# Designing a minibinder against an SRPBCC family protein from Micromonosporaceae

Target sequence: MPAYAERGISAPPEVVFNTATDPDRVSAWLPEPLRADGDHRPDVDGDGMHARWRSASAPDWSAEIRVDPADAGGARVRLELTGDEAADGLADETLENLARTVADNLTAG

Starting binder, 83 residues: SMLEEIADYLERRFAEDEDIRFLIRRFRERNLKEEMQAAQFVLLLLKQAKRNNPEAAEELDRLKRIVREIMERVEAEEAAAAQ

In silico complex, binder last:
């Protein structure tokens, strides 16, 4: 059954989305079953800021994000996380890790 | 502003780069009022430009350094205001 989470991030939506879909950054936030294959590229709709991940080695797992503008130039991220044992807390934790990844991406060279 | 000047420069310098044109259009559409958010967006522009145009890396790294200095200043001002 899918778990849902939503979180505000104070960076512009395009910054958040680019970070989330950057294959070099996905291992910092995406749950391990979805990154076990080593190919972390999502199916992306850049105009709608919508991305989906699936894994051949863990086919019961999937992740989908949508990024929308929020007040004051920030972003709102919604995550739908599907997995056999995905807990409600995992979806929230995943978005917390994404927010940390965005902050790290903006401070790293 | 310096951030707008950098974005204008990137638009001219990489005029045939579709990814940069798209991001520049989005930057202008957002009309970001917070300097930190504008800096973050310009940093995104610089990262994308470097990814697509690695021969320009030295010039882009110089601009990235300027943007990071702006971000550091704004972050310090925000931290001081929160006390």
């Amino acid at each position: 059954m899918p778990a849902y989470a939503e979180r505000g991030i104070s960076a512009p939506p395009e910054v958040v989305f680019n970070t989330a879909t950057d294959p070099d950054r996905v291992s910092a936030w995406l749950p391990e079953p979805l990154r076990a294959d080593g190919d972390h590229r999502p199916d992306v709709d850049g105009d709608g800021m919508h991305a989906r991940w699936r894994s051949a080695s863990a086919p019961d797992w999937s992740a989908e994000i949508r990024v929308d503008p929020a007040d004051a130039g920030g972003a709102r991220v919604r995550l739908e996380l599907t997995g056999d044992e995905a807990a409600d807390g995992l979806a929230d934790e995943t978005l917390e890790n994404l927010a940390r990844t965005v902050a790290d991406n903006l401070t790293a060279g | 502003s310096m951030l707008e000047e950098i974005a204008d420069y990137l638009e001219r310098r990489f005029a045939e780069d579709e990814d940069i044109r798209f991001l520049i259009r989005r930057f202008r559409e957002r009309n970001l009022k917070e300097e930190m958010q504008a800096a973050q967006f310009v940093l995104l522009l610089l990262k994308q430009a470097k990814r697509n145009n690695p021969e320009a890396a030295e010039e882009l790294d110089r601009l990235k350094r300027i943007v990071r200095e702006i971000m550091e200043r704004v972050e310090a001002e925000e931290a001081a205001a929160a006390q």

The site includes a target loop and helix running from Ser10 to Asn18, the charged Asp22 and Arg25, a loop at Ala72 and Gly73, and the stretch around Leu106. The binder lays its third helix across this surface, with further contacts from its second and fourth.

None of these binders has been made or assayed, so every structure and outcome is computed. Each design applies swaps to the template, meaning the best binder so far.

## Design 1: leucine in place of Phe41, glutamate in place of Gln48

Is predicted binding better after these swaps, or not?

Result: Not. It is far worse, and no reliable binding pose emerges. In the template, binder Phe41 rests against target Pro12 and Glu14, while Gln48 only grazes target Asn18. Leucine may cover the proline less well than a flat ring, and glutamate adds charge near an acidic surface. Either could be responsible.

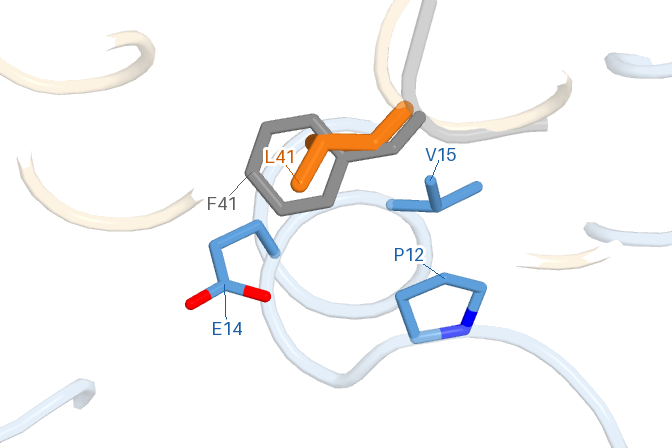
Leucine in place of Phe41 near target Pro12, Glu14 and Val15, with the old side chain gray, the new one orange and target residues blue. Only one of the repeated predictions is pictured each time, with dashes for its possible hydrogen bonds; the description keeps to bonds found in a majority of the models.

## Design 2: tyrosine in place of Arg30, asparagine in place of Phe41

Do Tyr30 and Asn41 strengthen binding to the target?

Result: No, predicted binding gets much weaker, and the binder cannot be placed with confidence. The swaps remove Arg30's salt bridge to target Glu14 and Phe41's ring over target Pro12. Small, polar asparagine seems a poor substitute for that ring, though its effect is not isolated.

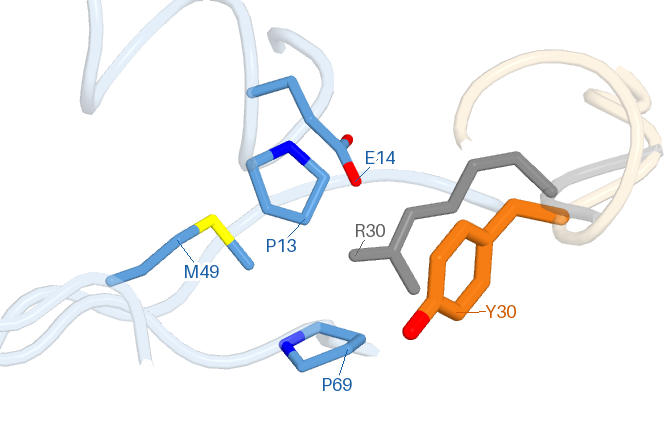
Tyrosine in place of Arg30, laid onto the template's pose, near target Pro13, Glu14, Met49 and Pro69.

## Design 3: tyrosine in place of Arg30

How is the thermodynamic favourability of binding affected by Tyr30 alone?

Result: It is predicted to go down. This second-helix position trades its salt bridge with target Glu14 for a hydrogen bond and packing against target Pro13, Glu14 and Pro69. Meanwhile, binder Leu32 leaves target Pro12, and binder Gln37 loses its hydrogen bond to target Ser10. Accommodating the ring may disturb the neighbouring fit.

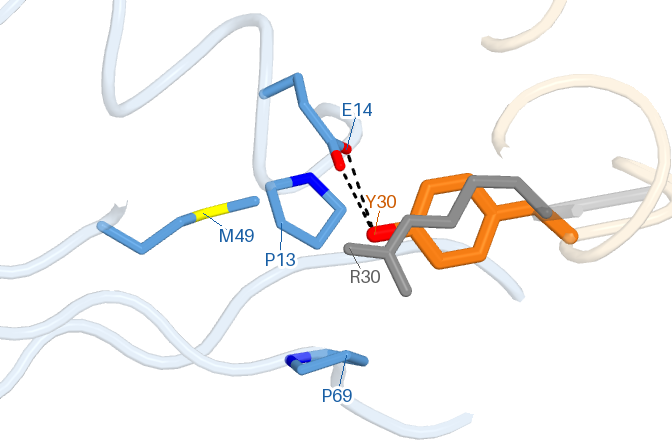
Tyrosine in place of Arg30 beside target Pro13, Glu14, Met49 and Pro69.

## Design 4: arginine in place of Phe22, valine in place of Phe41

What would you predict for complex formation with Arg22 and Val41?

Result: It is predicted to be strongly disfavoured, with no dependable pose. Binder Phe22 only brushes target Asp47, whereas Phe41 sits centrally on target Pro12 and Glu14. Valine is shorter and less suited to a helix, but replacing Phe22 with a charge could also unsettle the binder's fold.

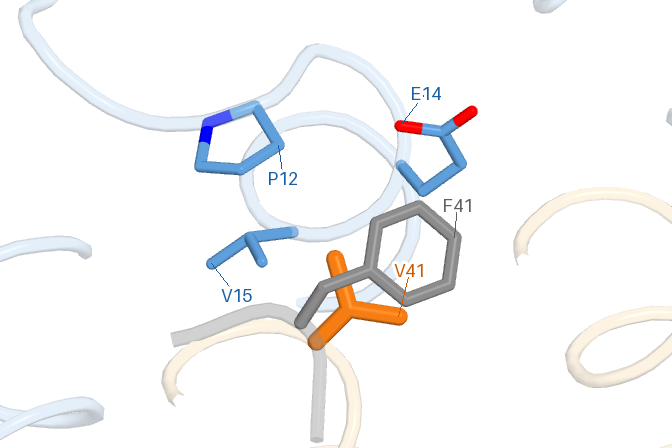
Valine in place of Phe41 near target Pro12, Glu14 and Val15.

## Design 5: tyrosine in place of Arg30, serine in place of Lys47

Do Tyr30 and Ser47 make this a better binder?

Result: No, a far worse one in the prediction, without a convincing bound arrangement. Serine removes a positive charge near target Arg25, but any relief fails to rescue Tyr30, which again gives up the bridge to target Glu14. The drop exceeds that for Tyr30 alone, suggesting that a longer side chain at binder position 47 is useful.

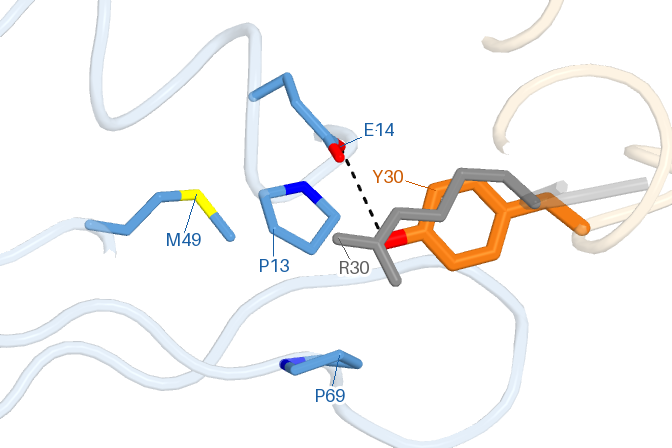
Tyrosine in place of Arg30, shown with target Pro13, Glu14, Met49 and Pro69.

## Design 6: glutamine in place of Arg68, histidine in place of Glu75

Is binding better after these fourth-helix swaps, or not?

Result: Better, yes, as computed, and both swaps enter the template. Arg68 lies against target Thr107 and Ala108 and hydrogen-bonds to the target backbone from Leu106 to Ala108. Gln68 keeps only the Ala108 bond, while binder Gln40 gains contact with target Val15. Neither residue at position 75 steadily touches the target. A smaller, neutral residue at 68 may let the binder settle better, though this pair cannot apportion credit.

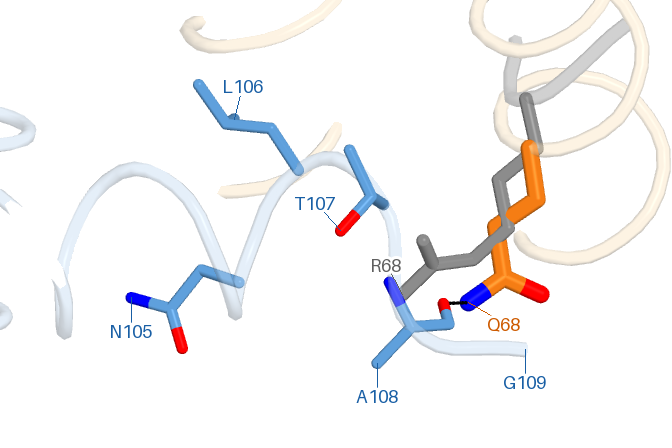
Glutamine in place of Arg68 beside target Asn105 through Gly109.

## Design 7: phenylalanine in place of Gln40, serine in place of Lys47

Do Phe40 and Ser47 strengthen the binder's hold?

Result: No, modelled binding gets far weaker and the pose becomes uncertain. In the new template, Gln40 nestles among target Ala11, Pro12, Val15 and Leu106, while Lys47 hydrogen-bonds to target Asn18 and pairs with target Asp22. A rigid ring may crowd the first site, and serine is probably too short for the second.

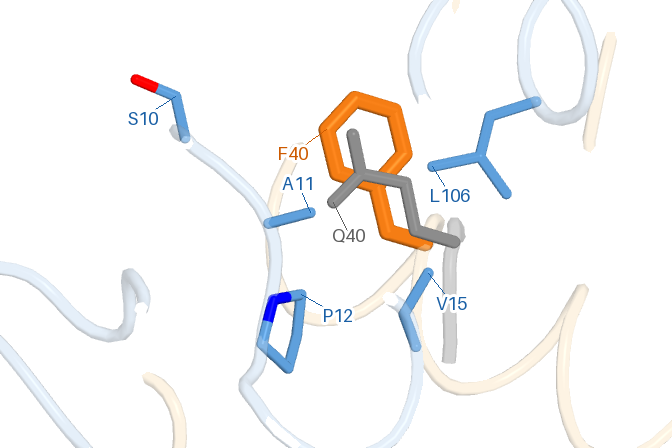
Phenylalanine in place of Gln40 among target Ala11, Pro12, Val15 and Leu106.

## Design 8: isoleucine in place of Gln40, histidine in place of Gln48

How do Ile40 and His48 affect the favourability of binding?

Result: It falls sharply in the prediction, leaving no trustworthy pose. Binder Gln48 has no lasting target contact, so suspicion falls on position 40, between target Pro12 and Leu106. Isoleucine branches near the backbone and may fit poorly where slender glutamine does, although His48 could contribute.

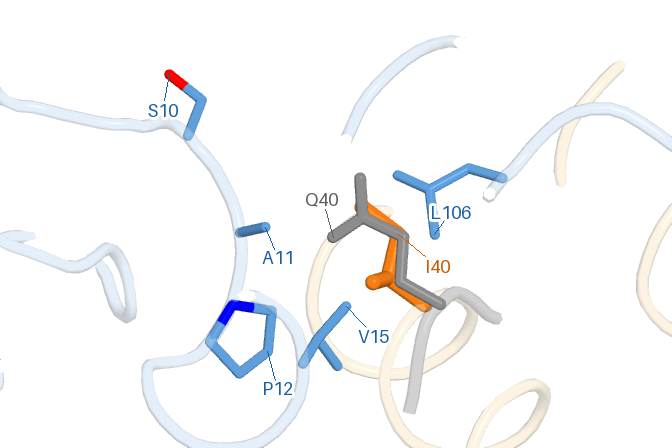
Isoleucine in place of Gln40 among target Ala11, Pro12, Val15 and Leu106.

## Design 9: tyrosine in place of Arg30, phenylalanine in place of Leu32

What should these two aromatic residues do to complex formation?

Result: It is predicted to be heavily disfavoured, and no clear pose is found. Template Arg30 touches target Pro13 and bridges to target Glu14, while Leu32, in a binder loop, leans on target Pro12. Tyr30 is already unfavourable alone, and a second ring may crowd this edge further.

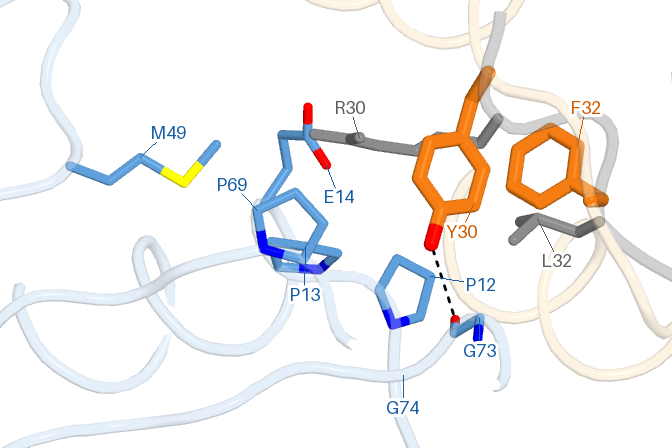
Tyrosine in place of Arg30 and phenylalanine in place of Leu32 near target Pro12, Pro13, Glu14 and Gly73.

## Design 10: tyrosine in place of Gln37

Does Tyr37 make this a better binder?

Result: No, it is predicted to be about the same, so the template stands. Gln37, on the third helix, hydrogen-bonds to the backbone of target Ser10, Ala72 and Gly73. Tyrosine instead spreads over target Ser10 to Pro12 and Ala72 to Gly74. These small residues leave room for a ring, whose broader packing seems to balance the lost bonds.

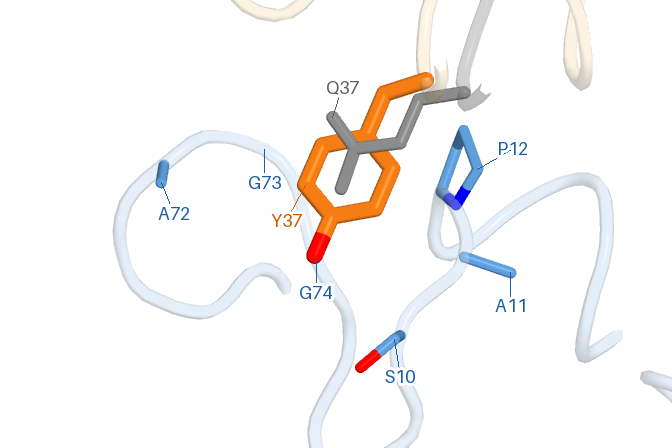
Tyrosine in place of Gln37 beside target Ser10 to Pro12 and Ala72 to Gly74.

## Design 11: tyrosine in place of Gln37, phenylalanine in place of Leu43

Is binding better with Tyr37 and Phe43 together, or not?

Result: Better, yes, by prediction, and the template takes both. Tyr37 covers the same two target loops. Phe43 reaches target Leu106, whereas the template's Leu43 makes no steady contact. Binder Lys47 loses its links to target Asn18 and Asp22. Since Tyr37 alone is neutral, the gain points to Phe43, at least alongside Tyr37, probably through better hydrophobic cover of Leu106.

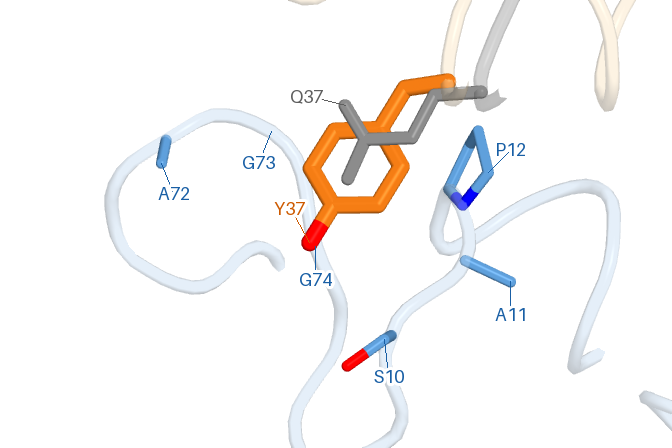
Tyrosine in place of Gln37, shown with target Ser10, Pro12, Ala72 and Gly73.

## Design 12: aspartate in place of Arg30, glutamine in place of Lys47

Do Asp30 and Gln47 strengthen binding?

Result: No, predicted binding stays about the same, and neither is kept. Asp30 turns the salt bridge with target Glu14 into a meeting of like charges. Gln47 removes a like-charge pairing with target Arg25, keeps a hydrogen bond to target Asn105 and adds one to its backbone. The effects may cancel, or these charges may matter little.

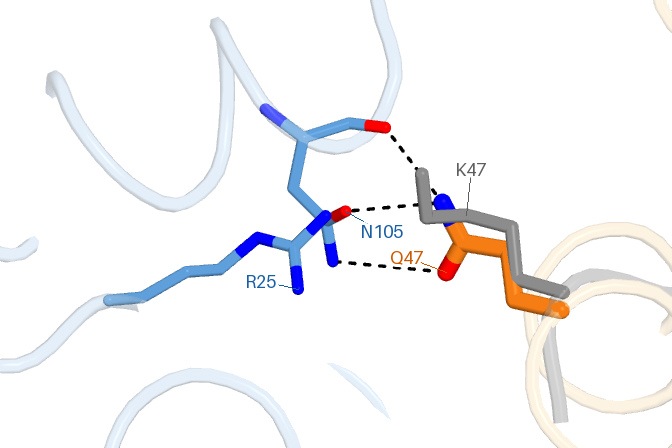
Glutamine in place of Lys47 near target Arg25 and Asn105.

## Design 13: histidine in place of Gln68

How does the thermodynamic favourability of binding respond to His68?

Result: It is essentially unaffected in the model, and Gln68 stays. Glutamine now only skims target Thr107 to Gly109. Histidine rests on target Thr107 and Ala108, and binder Phe43 also reaches that threonine. Extra contact with the end of the target chain apparently earns little.

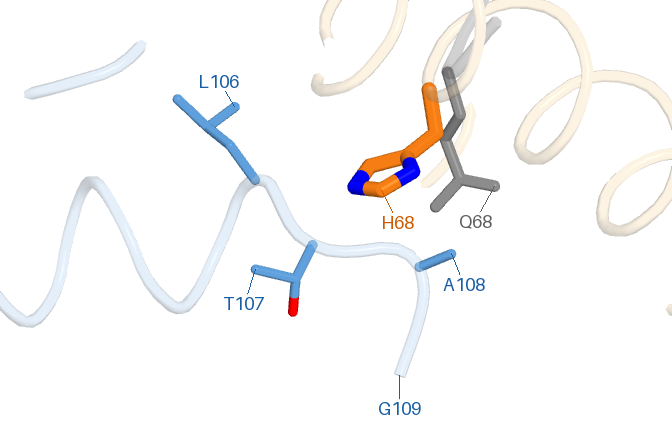
Histidine in place of Gln68 beside target Leu106 through Gly109.

## Design 14: leucine in place of Lys64

What outcome would you expect from Leu64 for complex formation?

Result: It is predicted to be favoured, and Leu64 joins the template. Neither side chain steadily contacts the target, and binder Arg51 loses a salt bridge to target Asp24, so the contacts do not explain the gain. Leucine might stabilize the binder's fourth helix.

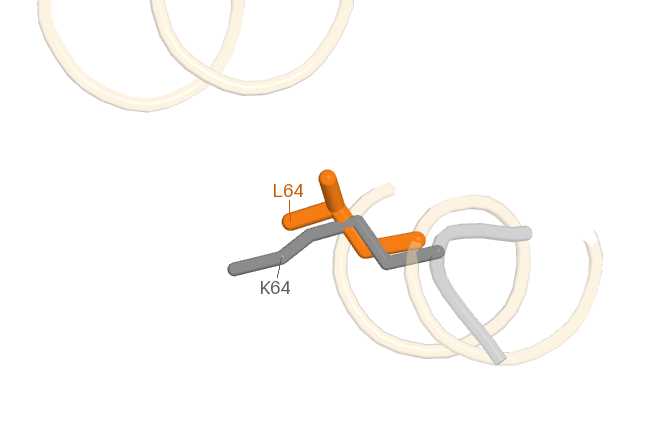
Leucine in place of Lys64, with no target residue close enough to draw.

## Design 15: leucine in place of Phe43, methionine in place of Arg51

Do Leu43 and Met51 make a better binder?

Result: No, a worse one, as modelled. Leu43 still touches target Leu106, but with a smaller side chain, and Met51 gives up the salt bridge to target Asp22 without a replacement contact. Losing the ring is a plausible cause given design 11, though the swaps are not separated here.

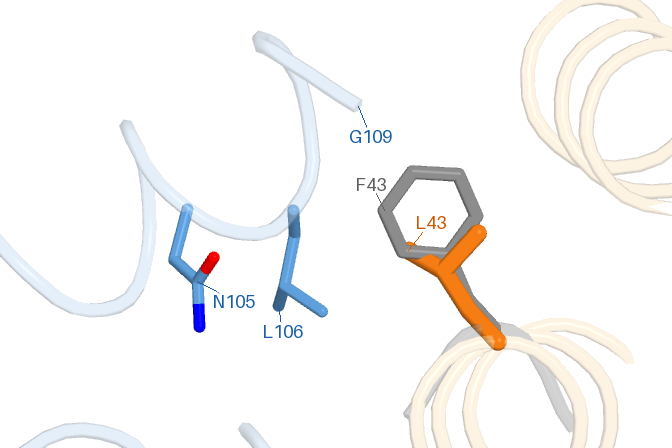
Leucine in place of Phe43 near target Asn105, Leu106 and Gly109.

## Design 16: leucine in place of Phe41, phenylalanine in place of Leu44

Is binding better after exchanging these side chains, or not?

Result: Not. It is predicted to be far worse. Leu41 scarcely reaches target Pro12 and Glu14, where phenylalanine packs. Phe44 keeps leucine's contacts with target Val15 and Asn18 but loses Glu14. New polar contacts from binder Gln40, Lys47 and Arg51 do not compensate, suggesting that shape matters here more than overall hydrophobicity.

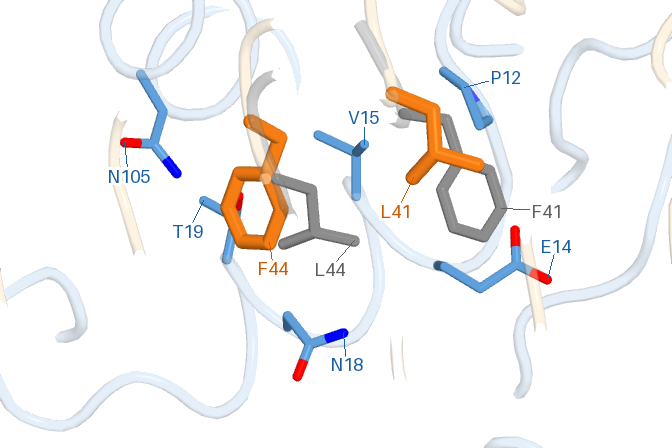
Leucine in place of Phe41 and phenylalanine in place of Leu44 near target Pro12, Glu14, Val15 and Asn18.

## Design 17: alanine in place of Ile20, lysine in place of Arg51

Do Ala20 and Lys51 strengthen binding to the target?

Result: No, computed binding stays about the same, as does the template. Binder position 20 has no steady target contact either way. Lys51 keeps the positive charge but loses the bridge to target Asp22, while binder Gln40 gains a hydrogen bond to target Ser10's backbone. That bridge therefore appears dispensable, at least here.

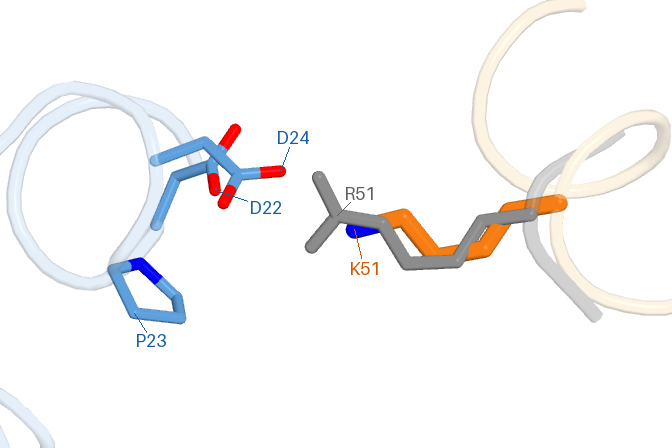
Lysine in place of Arg51 near target Asp22, Pro23 and Asp24.

## Design 18: tyrosine in place of Arg26, isoleucine in place of Met71

How is the favourability of binding affected by Tyr26 and Ile71?

Result: It is predicted to drop steeply, with no well-defined complex. Binder Arg26 both lies against target Glu14 and pairs with its charge, a pairing neutral tyrosine cannot supply. Met71 makes only glancing contact with target Leu106, so Arg26 seems the greater loss, although isoleucine could disturb the fourth helix.

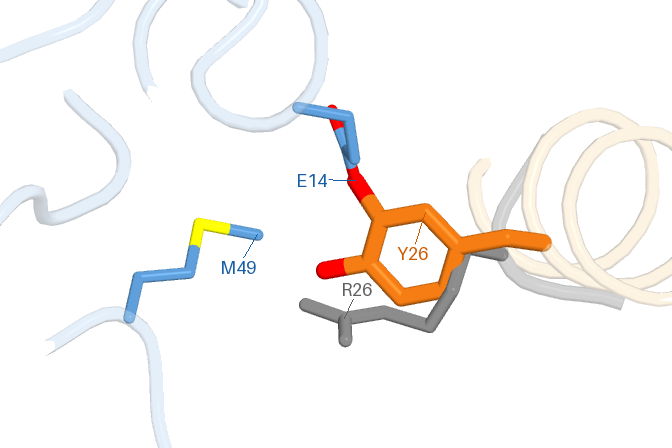
Tyrosine in place of Arg26 near target Glu14 and Met49.

## Design 19: arginine in place of Gln68

What would you predict for complex formation when Arg68 returns?

Result: It is predicted to be disfavoured, so Gln68 remains. Both residues only brush target Thr107 and Ala108, with arginine also grazing Gly109, and binder Lys47 gains a backbone hydrogen bond to target Ala108. These contacts do not explain the decline, but the isolated reversal supports a role for Gln68 in design 6.

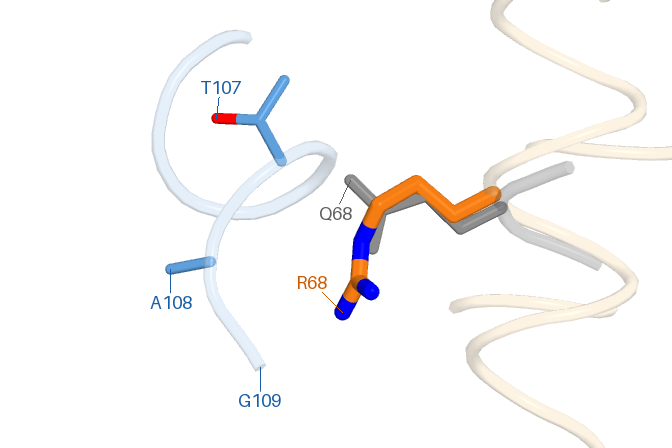
Arginine in place of Gln68 beside target Thr107, Ala108 and Gly109.

## Which design comes out best?

Design 14 does, and it is predicted to bind far better than the start. It carries Tyr37, Phe43, Leu64, Gln68 and His75.

Final sequence: SMLEEIADYLERRFAEDEDIRFLIRRFRERNLKEEMYAAQFVFLLLKQAKRNNPEAAEELDRLLRIVQEIMERVHAEEAAAAQ

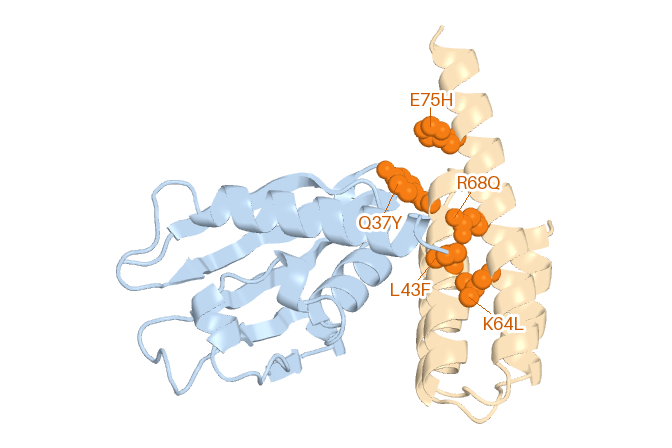
The whole final complex, with the target pale blue, the binder pale orange and side chains that differ from the start as orange spheres.

## What does this target want from a binder?

The predictions favour a closely fitted third helix. Slender Gln40 sits among target Ala11, Pro12 and Leu106, aromatic Phe41 covers target Pro12 and Glu14, and Leu44 meets target Glu14, Val15 and Asn18. A ring at binder position 43 suits target Leu106, in company with Tyr37 across the two target loops.

Around that core, the favoured binder keeps Arg26 and Arg30 beside target Glu14 and Arg51 beside target Asp22, although the latter two bridges can each be lost in paired swaps without clear cost. It has a long polar residue at 47, leucine at 64, and glutamine or histidine at 68.

The predictions argue against tyrosine at binder position 30 and arginine at 68. On the evidence of paired swaps only, they also discourage shrinking Phe41, putting bulky or branched hydrophobic residues at 40, shortening Lys47 to serine, and adding rings at 26, 32 or 44.